A leucine on one helix of the target, a bacterial MafI family immunity protein, meets both the framework and the CDR3 loop of the nanobody studied here. All structures and binding effects below are computed predictions, and none has been measured.

Target sequence: MEIITKDILARKILDYLHHQLTIEQLVGWAEQAMIDGEYEEDAFDVISDIVARIGLADVRAFGLLWADCEKHLKNLGYEISIESRTGS

Starting nanobody: QVQLVESGGALVQPGGSLRLSCAASGFTVSSYVMSWYRQAPGKEREWVAAIFYNRAKTSYEDSVKGRFTISRDDARNTVYLQMNSLKPEDTAVYYCARHEGVGGNVETYWGQGTQVTVSS

Here is the predicted structure of the unmutated complex.
């Protein structure tokens, strides 16, 4: 059984934002993490709060808003920026 | 047989307080993630708060943080929601819920709900 770290949770949210996970996959993962996951000791509070919000709030129908994802990632220690590039 | 019975809902003035109770039978509340949800007229049911079996860790929806407190009394097998600084926006039917992993899925068991009305 894998211990859920801040980085593992952040990667799940990033994978959702990059379309590597569907909302259904992210919510299902969060529900399972809530029920029987083990979390790194130093981040238990922040990880448990985020998995509860994703899994218990049942966001399947709506998806996570950009603002929600940004907030979660900041709480996990990440800074988010949006960059645009001219013509590719 | 799993049963959840909510009580304590009432009509209160803005700024008031209420404590909701969820009496559980057929299982031990300290062994599960227990939560409160609410559903206001014309809206979808929304999560409010949870208490984890592990460390009795609590988590809250943003609009209730600092005003609501989820707790449990293991000797009475009861989960509580203390609601302070109530606002008209808190008007809803409040539901207690138990979450359980069954066969790789998560099942949620619901009570019947208790009505909270905050009149302005």
């Amino acid at each position: 059984m894998e211990i859920i770290t801040k980085d593992i949770l952040a990667r799940k949210i990033l994978d959702y934002l990059h379309h590597q996970l569907t909302i259904e996959q992210l919510v299902g993962w969060a529900e399972q993490a809530m029920i029987d996951g083990e979390y790194e000791e130093d981040a238990f509070d922040v990880i448990s709060d985020i998995v509860a919000r994703i899994g218990l709030a049942d966001v399947r129908a709506f998806g996570l808003l950009w603002a929600d994802c940004e907030k979660h990632l900041k709480n996990l220690g990440y800074e988010i920026s949006i960059e645009s590039r001219t013509g590719s | 047989q799993v049963q959840l019975v909510e009580s304590g809902g009432a009509l209160v003035q803005p700024g008031g307080s209420l404590r909701l109770s969820c009496a559980a039978s057929g299982f031990t509340v300290s062994s599960y993630v227990m939560s409160w949800y609410r559903q206001a007229p014309g809206k979808e049911r929304e999560w409010v708060a949870a208490i984890f079996y592990n460390r009795a860790k609590t988590s809250y929806e943003d609009s209730v943080k600092g005003r609501f407190t989820i707790s449990r009394d293991d000797a009475r097998n009861t989960v509580y929601l203390q609601m302070n600084s109530l606002k008209p926006e808190d008007t809803a039917v409040y539901y207690c819920a138990r979450h359980e992993g069954v066969g790789g899925n998560v099942e949620t068991y619901w009570g019947q709900g208790t009505q909270v009305t905050v009149s302005s």

Numbering runs sequentially along each chain, not by an antibody scheme. Each variant mutates the working design, the best binder so far, and is compared with it.

## Variant 1: Y53K

In CDR2, Tyr53 hydrogen-bonds to the backbone of target Ile35. Briefly, what does Y53K do to binding?

Prediction: It improves it, and Y53K joins the working design. Lysine keeps the hydrogen bond, while binder Phe52 reaches target Tyr39 and the backbone of binder Gly104 bonds to target Gln32. A positive charge may suit the neighbourhood of target Asp36.

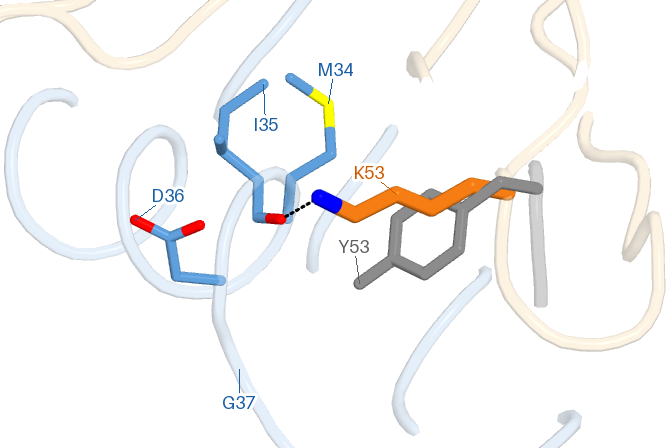
Y53K, with the old side chain gray, the new one orange, and target Met34, Ile35, Asp36 and Gly37 blue. The close-ups each come from a single predicted structure, whose polar contacts are dashed; the text follows the consensus of the predictions, so the two can differ.

## Variant 2: F52V

Phe52 rests against target Met34, Tyr39, Ser48 and Ala52. Does F52V bring about stronger binding?

Prediction: No, binding weakens sharply. The variant cannot be placed reliably on the target. Valine is probably too small to span the surface that the ring covers.

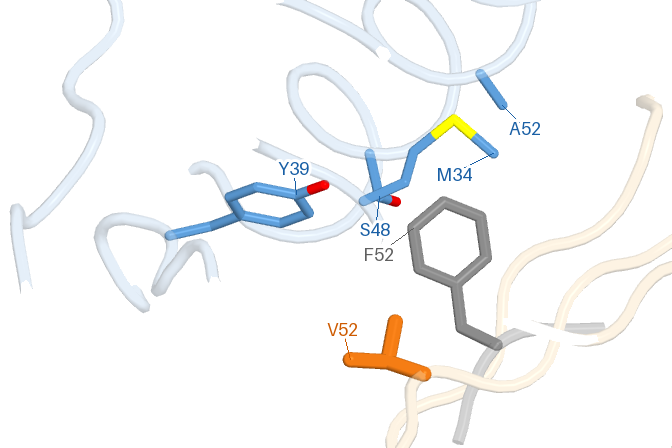
F52V beside target Met34, Tyr39, Ser48 and Ala52.

## Variant 3: A50V

Ala50 only grazes target Leu56. Does A50V cost anything in binding?

Prediction: No, it gains binding, and A50V is carried forward. Valine presses against Leu56, so its extra methyl groups probably fill a hydrophobic gap.

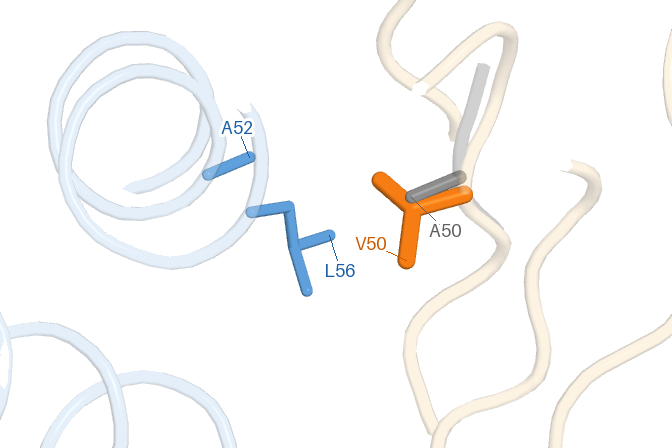
A50V beside target Ala52 and Leu56.

## Variant 4: K53Y, H99R, V106Y

Lys53 bonds to the backbone of target Ile35 and now pairs with Asp36. His99 touches target Leu56, and Val106 lies against target Glu31 and Ile35. Does binding get worse or better with K53Y, H99R and V106Y?

Prediction: Much worse, most likely. Arg99 gains a salt bridge to target Glu31, but the Asp36 bridge disappears, Tyr106 loses Ile35, and binder Gly104 releases target Gln32. Undoing Y53K plausibly contributes, though the mutations cannot be separated here.

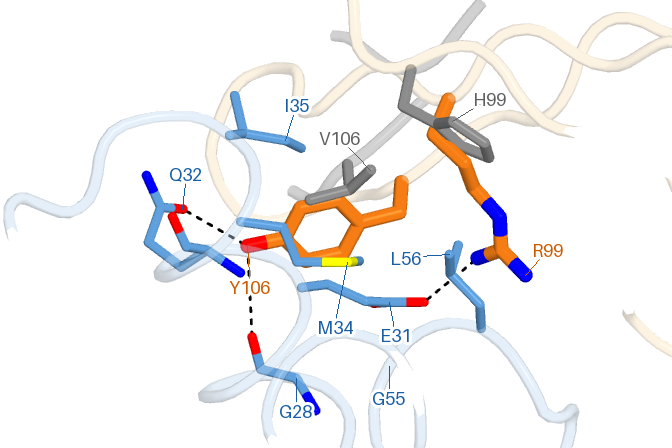
V106Y and H99R near target Glu31, Gln32, Met34, Ile35 and Leu56.

## Variant 5: R55G, H99R, N105G

Arg55 forms a salt bridge with target Glu41 and leans on Phe44. His99 touches target Leu56, and the Asn105 backbone bonds to target Gln32. With R55G, H99R and N105G, does the binder become less sticky?

Prediction: Yes, far less sticky. Neither glycine holds a steady contact, although Arg99 bonds to the backbone of target Gly55 and Ala57. Lost contacts and floppier loops may both matter. H99R again accompanies a large predicted loss, but its own share is unknown.

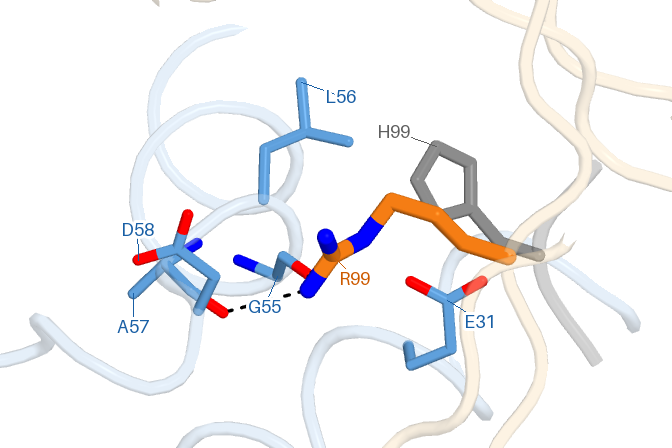
H99R near target Glu31, Gly55, Leu56 and Ala57, with the old binder laid onto the new pose.

## Variant 6: R55G

Here only Arg55, the partner of target Glu41 and Phe44, changes. In brief, how does R55G affect binding?

Prediction: It impairs it. Glycine loses both contacts, which likely explains the drop. The predicted loss is smaller than in variant 5, suggesting that H99R, N105G or both do further harm there.

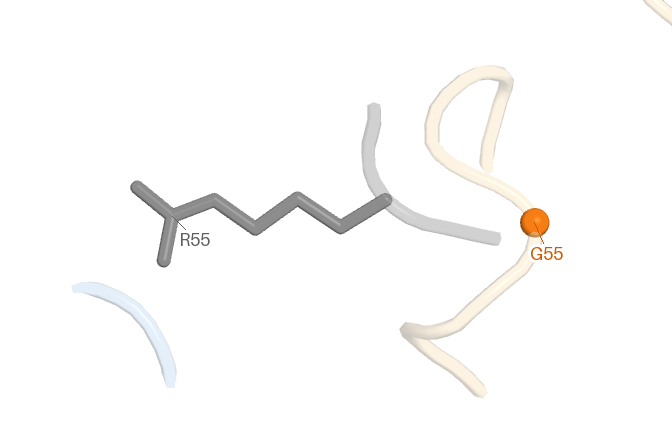
R55G, with the old binder laid onto the new pose and no target residue close enough to draw.

## Variant 7: F52R

Phe52 sits among target Met34, Tyr39, Ser48 and Ala52. Does F52R give stronger binding than the working design?

Prediction: No, binding weakens greatly, and no trustworthy arrangement of the complex emerges. Arginine has the length that valine lacks, but its charge probably fits this largely nonpolar patch poorly. Together, the two replacements suggest a need for both bulk and hydrophobicity.

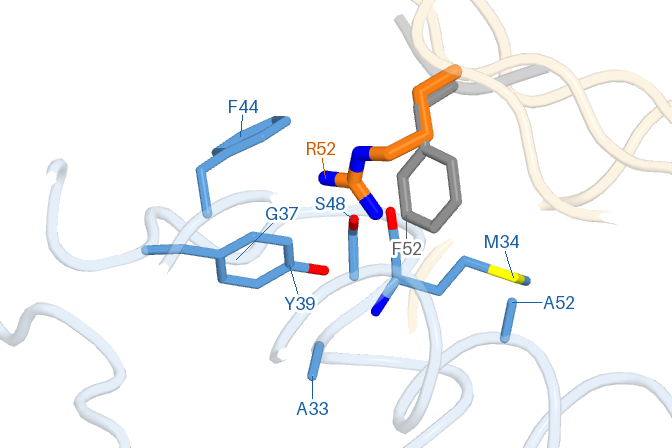
F52R laid onto the earlier design's pose, near target Met34, Tyr39, Phe44, Ser48 and Ala52.

## Variant 8: V33W

In CDR1, Val33 nestles against target Met34 and Ile35. Does V33W cost any binding?

Prediction: Yes, a great deal is lost. Tryptophan touches Met34 and bonds to its backbone, but binder Phe52 trades target Met34 and Ala52 for Phe44, and binder Lys53 loses its salt bridge. The large ring seems to crowd Phe52 out of place.

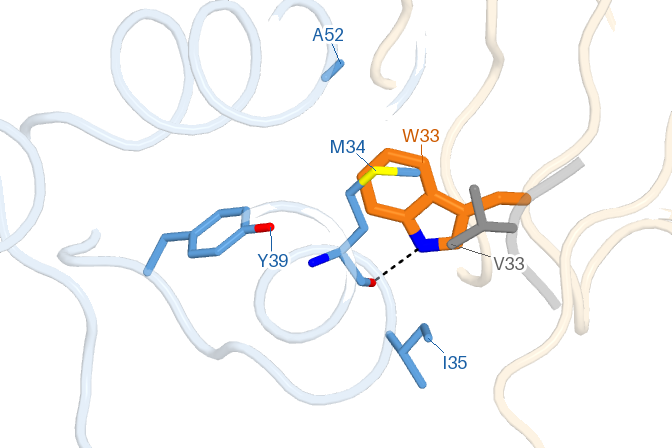
V33W beside target Met34, Ile35, Tyr39 and Ala52.

## Variant 9: V33S

The same valine, against target Met34 and Ile35, now becomes small and polar. Is binding worse or better with V33S?

Prediction: Worse, most likely. Serine only brushes Met34. Taken with the tryptophan result, this suggests that the position suits a compact hydrophobic side chain.

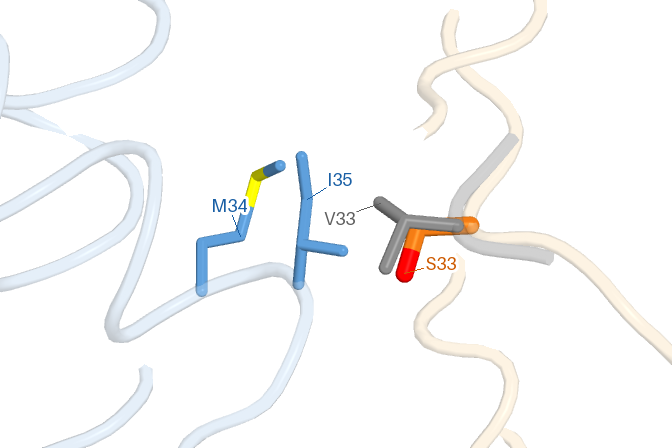
V33S beside target Met34 and Ile35.

## Variant 10: N105S

In CDR3, Asn105 hydrogen-bonds through its backbone to target Gln32. Does N105S make the binder less sticky?

Prediction: No, it is about equally sticky, and the working design keeps Asn105. Serine hardly reaches Gln32, so neither that bond nor the asparagine side chain appears to contribute much.

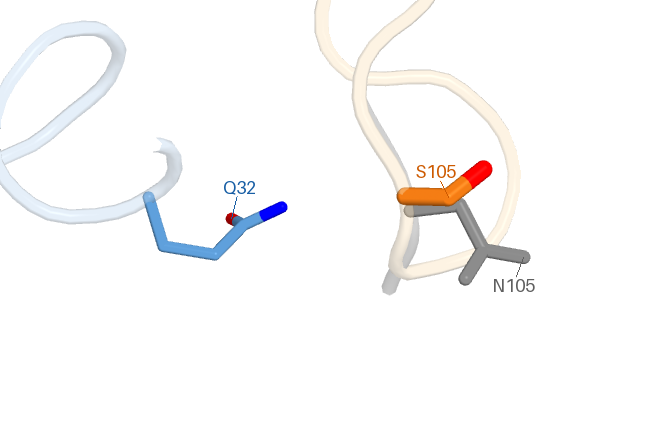
N105S beside target Gln32.

## Variant 11: S59N, E100I, G101Y

Ser59 hydrogen-bonds to target Asp49, while binder Glu100 and Gly101 skim target Ile35. Briefly, what do S59N, E100I and G101Y do to binding?

Prediction: They impair it severely. Asn59 keeps the bond and Tyr101 meets target Gln32 and Ile35, but binder Trp47, Phe52 and Gly104 lose target Ala57, Ala52 and Gln32, respectively. Added CDR3 bulk may disturb the fit, though no single mutation can be blamed.

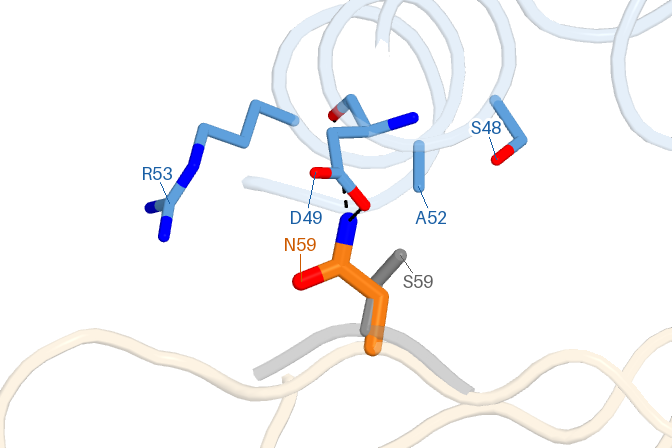
S59N beside target Ser48, Asp49, Ala52 and Arg53.

## Variant 12: R55Y

Arg55 offers its charge to target Glu41 and its flank to Phe44. Does R55Y bring about stronger binding?

Prediction: No, binding weakens. Tyrosine could in principle stack on Phe44, yet it makes no lasting target contact. Like glycine, it probably lacks the flexible reach and charge useful here.

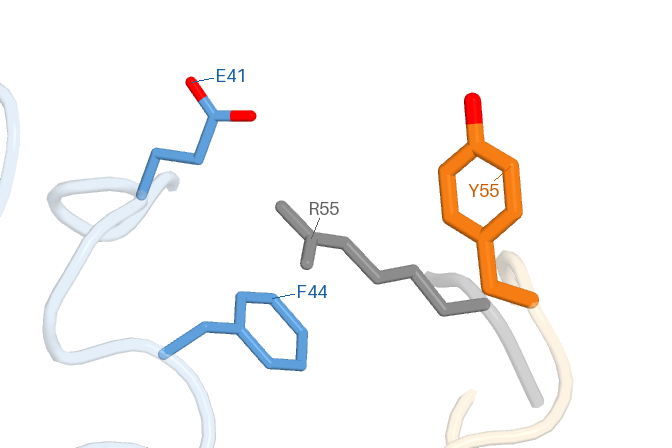
R55Y with target Glu41 and Phe44.

## Variant 13: K57V

Lys57 lies along target Phe44 and Asp45 and forms a salt bridge with Asp49. Does K57V cost anything in binding?

Prediction: Yes, binding is reduced. Valine retains only Phe44, the binder shifts, and framework Tyr37 loses its bond to the backbone of target Leu56. The cause could be the missing charge, valine's branched shape, or both.

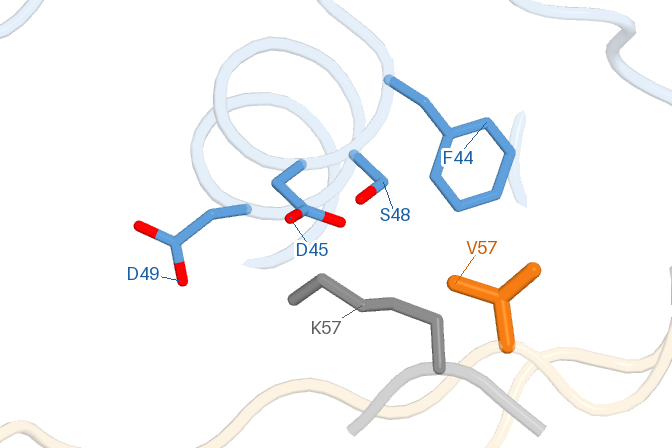
K57V beside target Phe44, Asp45, Ser48 and Asp49.

## Variant 14: R55S, K57E, G101F

Arg55 and Lys57 pair with target Glu41 and Asp49, and binder Gly101 scarcely meets target Ile35. Does binding get worse or better with R55S, K57E and G101F?

Prediction: Far worse, most likely. The modelled complex is too uncertain to show contacts. Removing two positive charges and facing acidic residues with glutamate may cause repulsion, and bulk at position 101 could add strain.

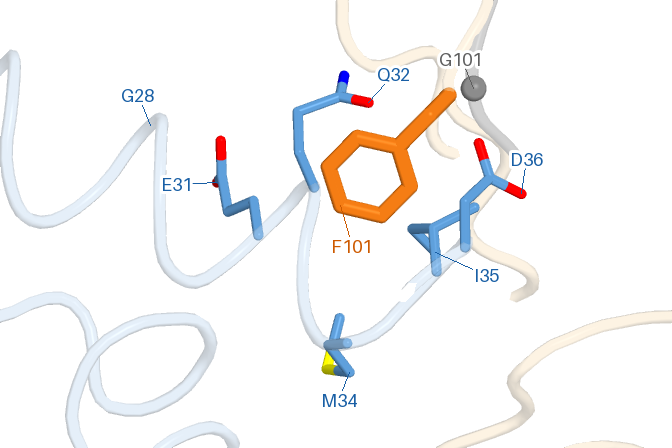
G101F laid onto the earlier design's pose, near target Glu31, Gln32, Ile35 and Asp36.

## Variant 15: S59H, E100G, G101D

Ser59 touches and bonds to target Asp49, whereas binder Glu100 and Gly101 make only glancing contact with target Ile35. With S59H, E100G and G101D, does the binder become less sticky?

Prediction: No, it becomes stickier, and all three mutations enter the working design. His59 packs against and hydrogen-bonds to target Ser48 and Asp49, and binder Lys57 now pairs with target Asp45. Gly100 and Asp101 contribute little contact, and the bridge to target Asp36 is lost. The histidine network is a plausible cause, but altered CDR3 shape may also help.

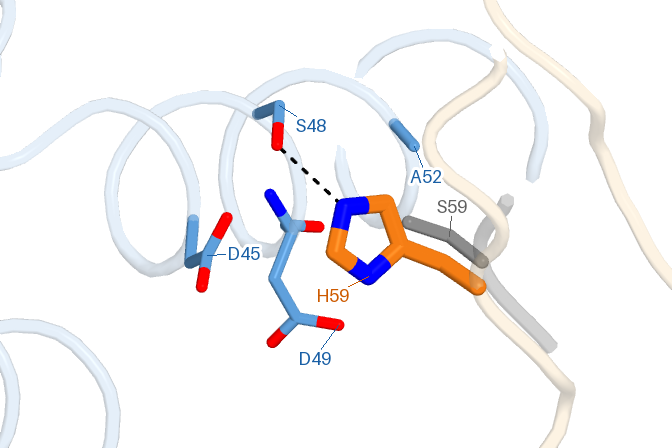
S59H beside target Asp45, Ser48, Asp49 and Ala52.

## Variant 16: K57A

Lys57 now rests on target Phe44 and forms a salt bridge with Asp45. In brief, how does K57A affect binding?

Prediction: It has no appreciable effect, and Lys57 stays. Alanine keeps only the Phe44 contact. The contrast with K57V may reflect alanine's smaller shape, or His59 now securing this helix.

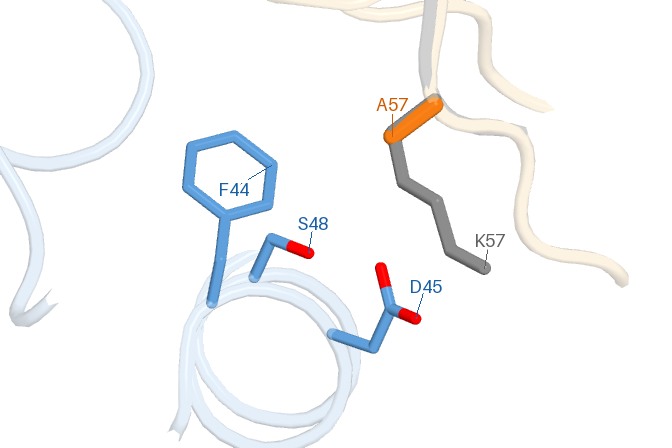
K57A beside target Phe44, Asp45 and Ser48.

## The resulting design

The best design overall carries A50V, Y53K, S59H, E100G and G101D. It is predicted to bind far better than the start, with a confidently modelled interface.

Final sequence: QVQLVESGGALVQPGGSLRLSCAASGFTVSSYVMSWYRQAPGKEREWVAVIFKNRAKTHYEDSVKGRFTISRDDARNTVYLQMNSLKPEDTAVYYCARHGDVGGNVETYWGQGTQVTVSS

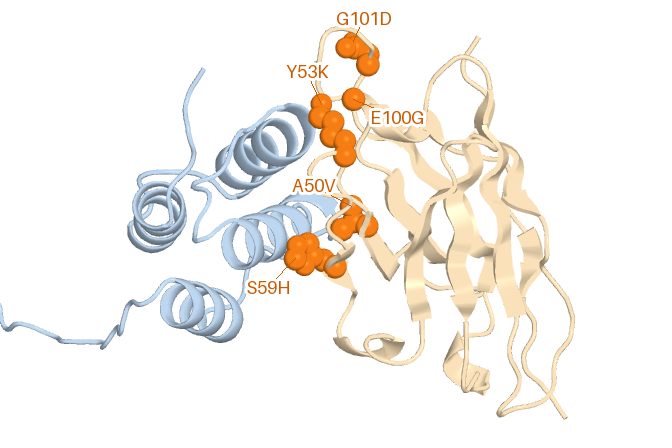
The whole final complex, with the target pale blue, the binder pale orange and side chains that differ from the start as orange spheres.

The predictions favor a closely fitted hydrophobic centre. Binder Phe52 covers target Met34, Tyr39 and Ala52, while compact valines at binder positions 33 and 50 meet target Met34 and Leu56. Framework Tyr37, Trp47 and Asp62 engage target Leu56 or Arg53, though no variant tests them.

Around that centre, the predictions favor basic or hydrogen-bonding CDR2 side chains facing this acidic target: Lys53, Arg55 and, alongside Gly100 and Asp101, His59. Individual salt bridges come and go, and in the final model Arg55 keeps only its packing on target Phe44. In that design, binder position 57 accepts lysine or alanine.

They disfavor shrinking or charging Phe52, a bulky or polar residue at 33, and glycine or tyrosine at 55. Valine at 57 also fares poorly, as do combinations that put arginine or large aromatics into CDR3. Added contacts appear to help most when they leave the hydrophobic centre seated.